The target is an Antitoxin Xre/MbcA/ParS-like toxin-binding domain-containing protein from Azospirillum.

Target sequence: MGDEMTPDEFLPPDARARFDRIRATAREVFGDDYKARYFLVRPHPQLESRRPMALLLTEGDEGVRRVQDILRSHRTAAKG

Starting minibinder: DNIDVDAMTAAEVADHFIRRLDGLIDLAKRRGLGQAEVQFVERARREVERLKRSDLSARQIYRKMATVVRFAGLLVEQRIRAQ

This is the structural model for those sequences.
Amino acid sequence: MGDEMTPDEFLPPDARARFDRIRATAREVFGDDYKARYFLVRPHPQLESRRPMALLLTEGDEGVRRVQDILRSHRTAAKG
Amino acid sequence: DNIDVDAMTAAEVADHFIRRLDGLIDLAKRRGLGQAEVQFVERARREVERLKRSDLSARQIYRKMATVVRFAGLLVEQRIRAQ
Repeated sequence: MGDEMTPDEFLPPDARARFDRIRATAREVFGDDYKARYFLVRPHPQLESRRPMALLLTEGDEGVRRVQDILRSHRTAAKG
Repeated sequence: DNIDVDAMTAAEVADHFIRRLDGLIDLAKRRGLGQAEVQFVERARREVERLKRSDLSARQIYRKMATVVRFAGLLVEQRIRAQ
């Protein structure tokens, strides 16, 4: 994390905006930014092992919807 | 695929990353990938060029860019696999 650059720093503006919105939601759901960023860069079973950040880059608003649905399921489970 | 950063100059590390990123750009264009993928890889390439012109050591360039270059490869590979 120190001087290492991360993939989100290289997202085009529209994708960066989508990433930032989702990162904020993920931070709320997981309770810290490290867990949120880990979620966004790692393969996810509910995305056919695709990475959420890649969907936010390539699938636009549909990518946002898919990732938000996953985060909502975590929020509901945490409450229940 | 792994490079020995301790045996390389800063310019050699930067050129290795640029060559890799150029290959990914060419592959993405040949396989008809979208503008977003190409733009991501091109932005990474521009940053490596900037770092090549800086005072950074080989290890510093590697530490700054290795994860981004790896992600660029995974992004292009995943997209092609989905075709």

Every structure and binding outcome here is computed, and none has been measured.

## Round 1: F40L

Binder Phe40, in helix 2, lies against target Pro7, Phe10, Leu11 and Leu57. What happens when F40L replaces its ring with a smaller hydrophobic group?

The result is a large predicted loss, so the starting design stays. The variant cannot be placed reliably on the target, leaving its contacts unknown. Leucine may be too small to span this nonpolar patch.

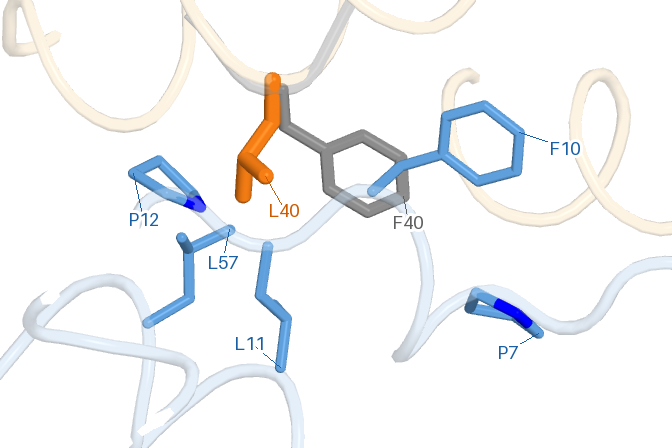
F40L laid onto the earlier pose, with the old side chain gray, the new one orange, and target Pro7, Phe10, Leu11, Pro12 and Leu57 blue. The close-ups each come from a single predicted structure, whose polar contacts are dashed; the text counts only contacts that most of the models share.

## Round 2: F71H and L75A

In binder helix 3, Phe71 touches target Pro7, Arg51 and Met53, while Leu75 touches target Leu57. How do F71H and L75A fare together?

They are expected to hurt badly and are dropped. No trustworthy binding arrangement emerges. Histidine is more polar and alanine shorter, so either could weaken the hydrophobic packing.

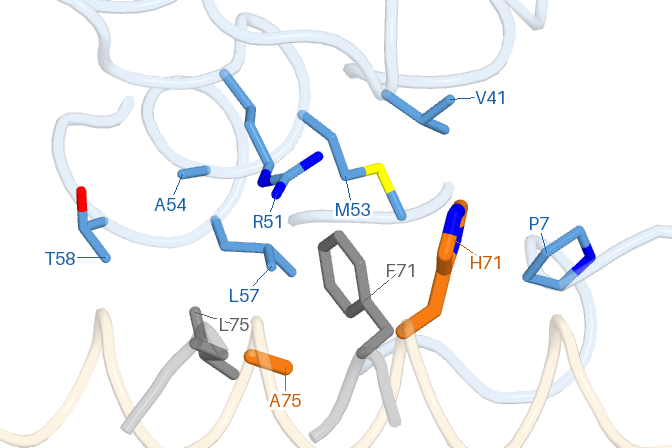
F71H and L75A, with target residues including Pro7, Arg51, Met53 and Leu57.

## Round 3: V68F

Val68, in binder helix 3, rests on target Met5, Thr6 and Phe10. What does the added bulk of V68F do?

It is predicted to destabilize the complex greatly, and valine stays. The ring touches target Met5 and Pro7, but the binder shifts, and its residues 36, 37 and 40 lose their contacts with target Leu57 or Thr58. The site probably lacks room for a ring.

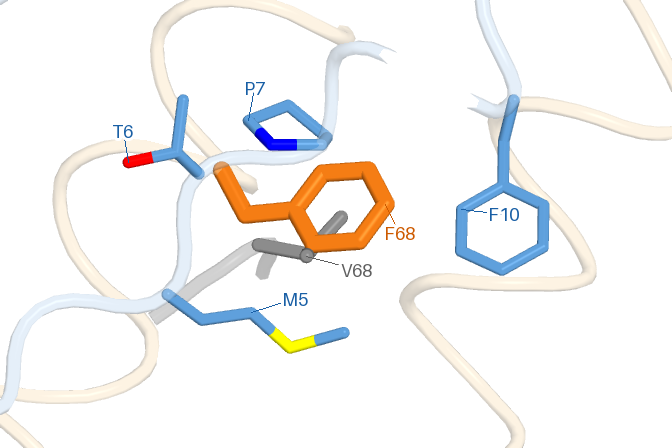
V68F beside target Met5, Thr6, Pro7 and Phe10.

## Round 4: A44G

Binder Ala44, in helix 2, only grazes target Phe10. Does removing its methyl group with A44G matter?

Predicted binding is essentially unchanged, and alanine is retained. Glycine makes the same marginal contact, suggesting that the methyl group contributes little to the interface.

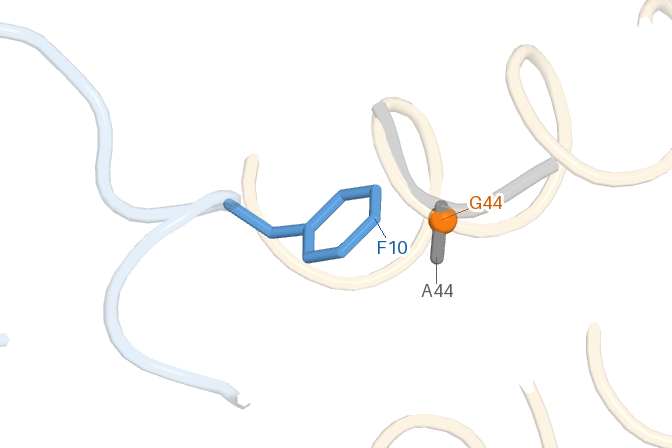
A44G near target Phe10.

## Round 5: F40S

F40S puts a small polar residue where binder Phe40 meets target Pro7, Phe10, Leu11 and Leu57. How does it compare?

The variant is far inferior by the score and is set aside. In a shifted pose, Ser40 touches target Leu11 and hydrogen bonds to the backbone of target Phe10. That bond apparently cannot make up for the nonpolar surface the ring buries.

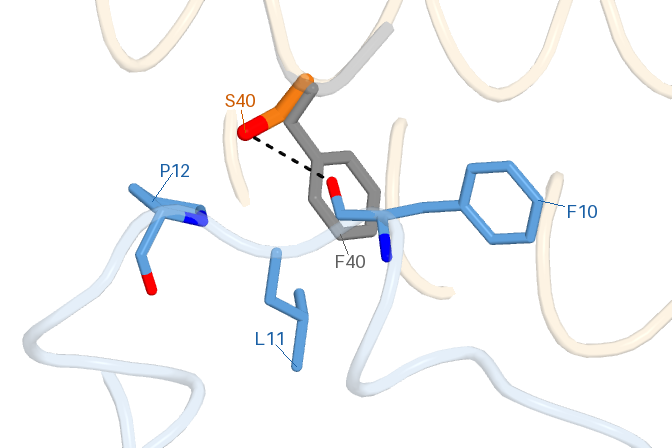
F40S with target Phe10, Leu11 and Pro12, the old binder laid onto the new pose.

## Round 6: Q78Y

Gln78, in binder helix 3, leans on target Arg50. What follows when Q78Y introduces an aromatic ring?

A large loss is predicted, so glutamine remains. The binder's placement is too uncertain for contacts to explain the result, though a bulky, rigid ring may fit poorly here.

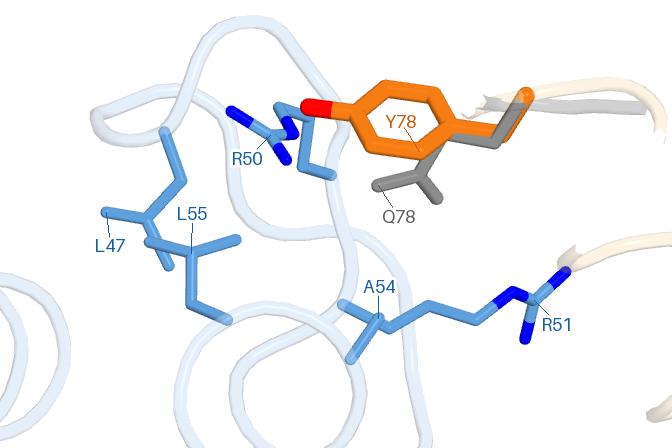
Q78Y laid onto the earlier pose, near target Arg50, Arg51 and Ala54.

## Round 7: R63A and M65W

In binder helix 3, Arg63 forms a salt bridge with target Asp3, and Met65 contacts target Phe10. What is the joint effect of R63A and M65W?

The pair is predicted to destabilize the complex severely and is discarded. There is no dependable pose to inspect. Losing the charge pair, crowding by tryptophan, or both could be responsible.

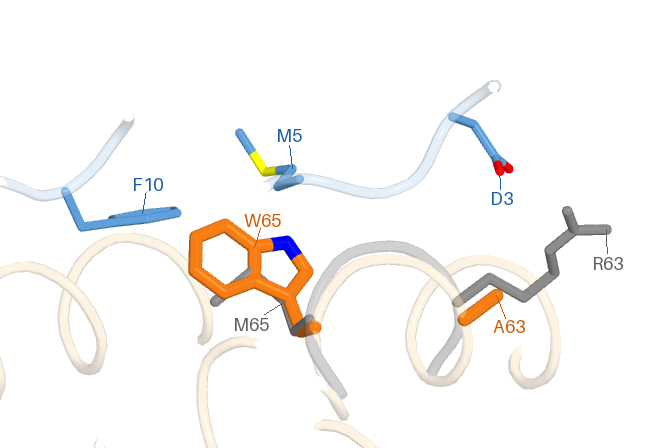
R63A and M65W laid onto the earlier pose, with target Asp3, Met5 and Phe10.

## Round 8: R43N

Binder Arg43, in helix 2, touches target Phe10 and Pro12 and hydrogen bonds to the Phe10 backbone. How does the shorter, neutral side chain of R43N fare?

It brings a predicted gain, making this the best design so far. Asn43 keeps both interactions with Phe10 but leaves Pro12, and binder Thr67 loses contact with target Pro7. No added contact explains the gain. Perhaps a shorter side chain gives up less freedom to make the same bond.

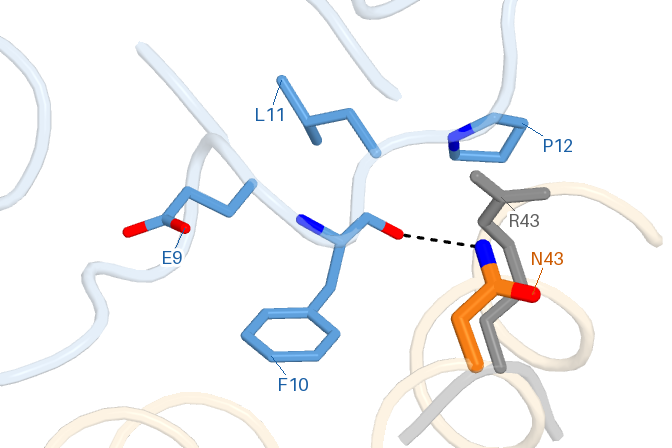
R43N beside target Glu9, Phe10, Leu11 and Pro12.

## Round 9: Q78E

In the design carrying Asn43, binder Gln78 just brushes target Arg51. What does a negative charge from Q78E do?

The mutation is expected to help and joins R43N in the best design so far. Glu78 forms a salt bridge with Arg51. Since glutamate and glutamine are nearly the same size, the complementary charge is the likely cause.

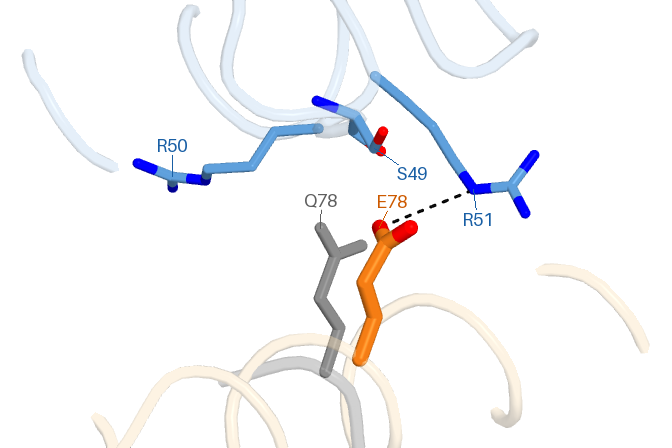
Q78E with target Ser49, Arg50 and Arg51.

## Round 10: F71I and L75Y

Binder Phe71 contacts target Pro7, Arg51 and Met53, and binder Leu75 now meets target Ala54 and Leu57. What if F71I and L75Y move the aromatic ring one turn along the helix?

By the score this is far inferior, and neither mutation is kept. The binder shifts, putting Ile71 on target Phe10, Leu11 and Leu57, and Tyr75 on target Leu57 and Thr58. Binder residues 36, 37 and 39 lose contacts. The placement of bulk seems to matter, but the two effects cannot be separated.

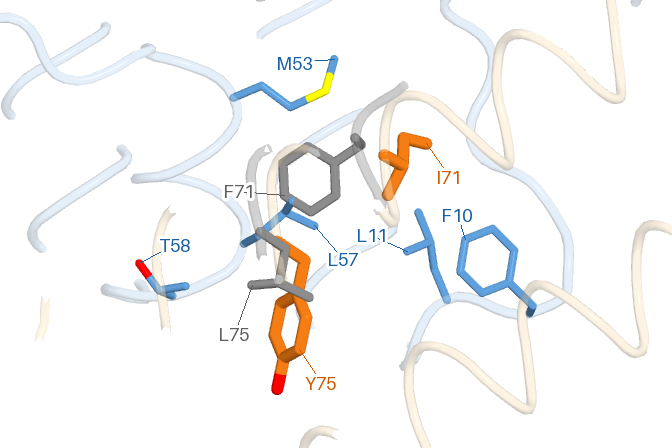
F71I and L75Y with target Phe10, Leu11, Met53, Leu57 and Thr58, the old binder laid onto the new pose.

## Round 11: F40A

Binder Phe40 currently covers target Pro7, Phe10 and Leu11. What comes of trimming it to a methyl group with F40A?

The predicted loss is large, and phenylalanine stays. Ala40 reaches only Leu11, and the binder moves, shedding other helix 2 contacts. Together with the leucine and serine variants, this suggests that the ring anchors the helix.

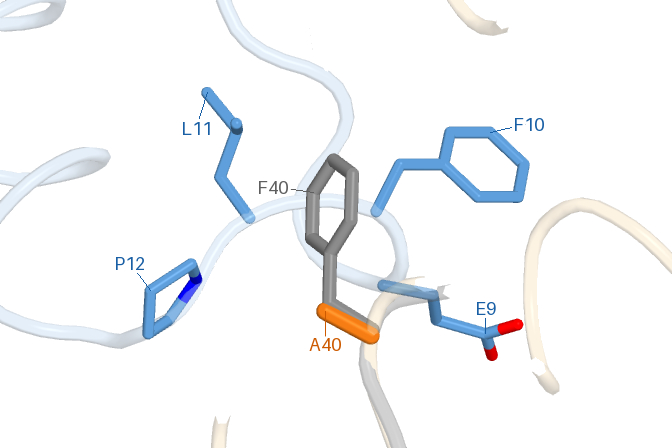
F40A with target Glu9, Phe10, Leu11 and Pro12, the old binder laid onto the new pose.

## Round 12: E37L and A44I

In binder helix 2, Glu37 rests against target Thr58, while Ala44 scarcely reaches target Phe10. How do the hydrophobic mutations E37L and A44I perform together?

They are predicted to stabilize the complex, and both enter the best design so far. Ile44 packs against Phe10, whereas Leu37 only skims target Leu57 and Thr58. Elsewhere, binder Phe40 regains target Leu57 as binder Leu75 loses it, binder Met65 trades target Phe10 for Met5, and binder Glu78 settles against target Arg50. Better coverage of Phe10 is a plausible reason, but neither mutation is tested alone.

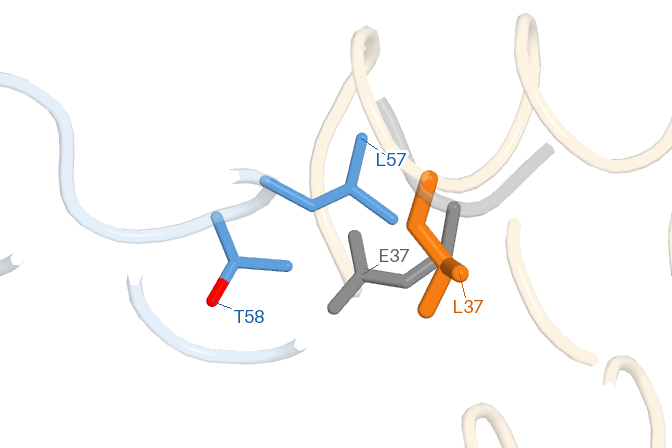
E37L near target Leu57 and Thr58.

## Round 13: E78W

Binder Glu78 now lies against target Arg50, forms salt bridges with Arg50 and Arg51, and hydrogen bonds to the Arg51 backbone. What does E78W do here?

It is expected to hurt greatly, so glutamate is retained. Trp78 touches target Arg50 and Ala54 but makes none of those polar interactions, and binder Ala82 loses its contact with Arg50. As with tyrosine, aromatic bulk seems a poor match for this site.

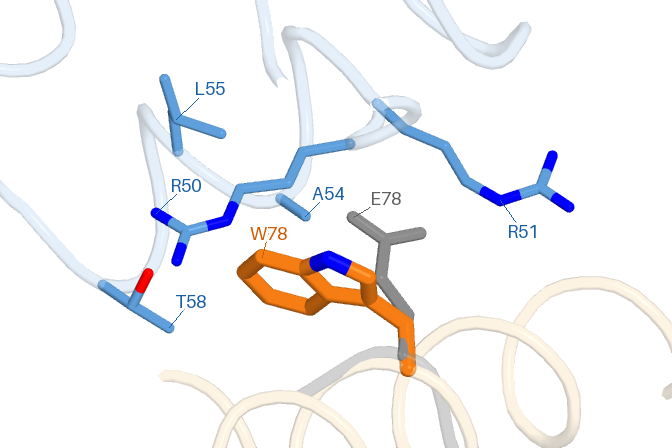
E78W with target Arg50, Arg51, Ala54, Leu55 and Thr58.

## Round 14: F71V

Binder Phe71 now spans target Pro7, Val41, Arg51 and Met53. How does F71V compare?

The variant is inferior by the score and is not kept. Of those partners, Val71 retains only Pro7. New contacts elsewhere, including binder Phe40 with target Met53, apparently do not compensate for the ring's lost reach.

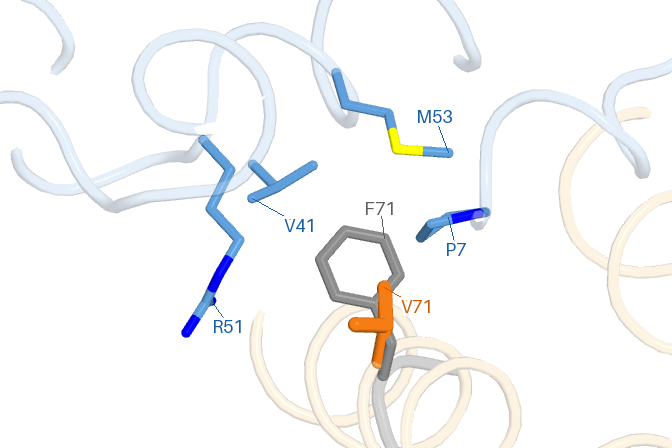
F71V beside target Pro7, Val41, Arg51 and Met53.

## Round 15: I44V

Binder Ile44 sits against target Phe10. What is the effect of removing one carbon with I44V?

The prediction hardly moves, and isoleucine stays. Val44 still packs against Phe10, so the extra carbon appears dispensable.

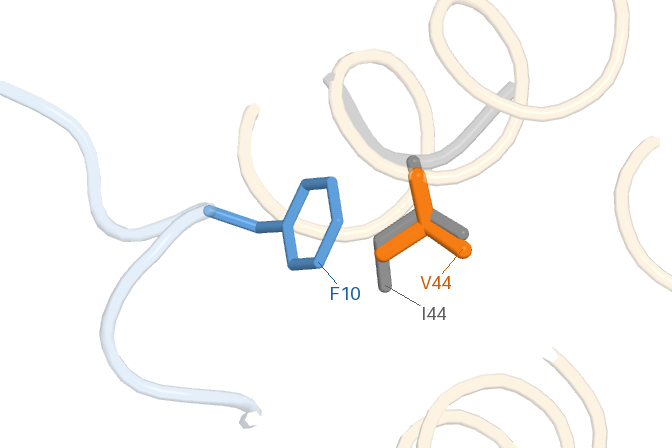
I44V next to target Phe10.

## Round 16: A82E

Ala82, near the end of binder helix 3, touches target Arg50. What happens when A82E places an acid there?

The two designs are about level by the score, and alanine remains. Glu82 forms a salt bridge with Arg50, but binder Glu78 loses its interactions with that arginine and its bond to the target Arg51 backbone. The new bridge seems simply to replace an existing one.

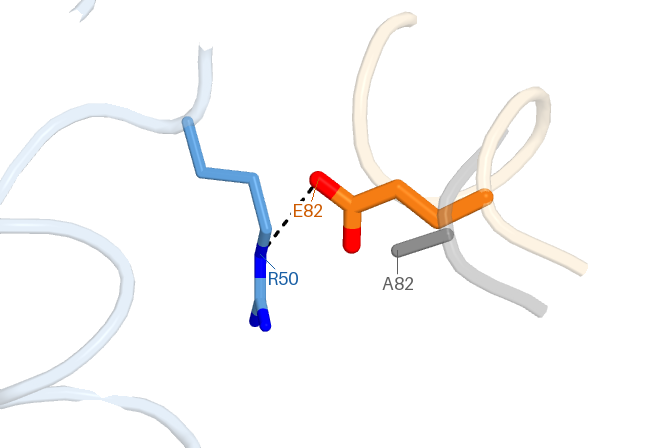
A82E beside target Arg50.

## Round 17: Q39M

Binder Gln39, in helix 2, contacts target Pro12. Does making it nonpolar with Q39M change anything?

Neither a gain nor a loss is predicted, and glutamine is kept. Met39 touches the same proline, which suggests that either side chain supplies enough surface.

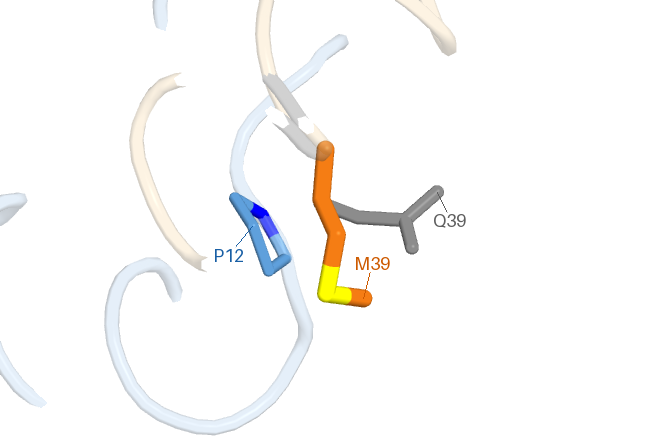
Q39M near target Pro12.

## What the predictions favor

The best design overall carries E37L, R43N, A44I and Q78E. It is far superior to the start by the score, and its interface is predicted with confidence.

Final sequence: DNIDVDAMTAAEVADHFIRRLDGLIDLAKRRGLGQALVQFVENIRREVERLKRSDLSARQIYRKMATVVRFAGLLVEERIRAQ

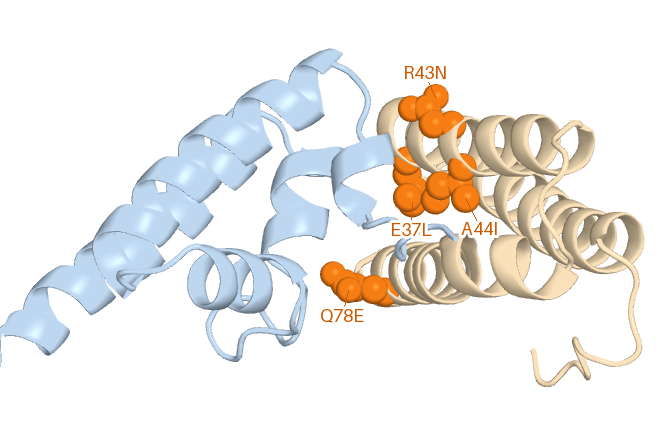
The final complex, with the target pale blue, the binder pale orange and the side chains that differ from the start as orange spheres.

The predictions favor a hydrophobic face across binder helices 2 and 3, anchored by two rings. Phe40 covers target Pro7, Phe10, Leu11 and Leu57, while Phe71 covers target Pro7, Val41, Arg51 and Met53. A compact valine suits binder position 68, against the target's N-terminal segment.

Around that core, they favor asparagine at binder position 43 to bond with the target Phe10 backbone, and glutamate at 78 to pair with target Arg50 and Arg51. Binder Leu37 and Ile44 are favored as a pair, with valine serving about equally at 44. Positions 39 and 82 tolerate the alternatives tried.

The changes to avoid, by these predictions, are shrinking either phenylalanine and putting aromatic bulk at 68 or 78. Mutations at 63, 65 and 75 fare poorly too, but are tested only in pairs. A second acid beside target Arg50 offers no expected benefit when binder Glu78 already engages it.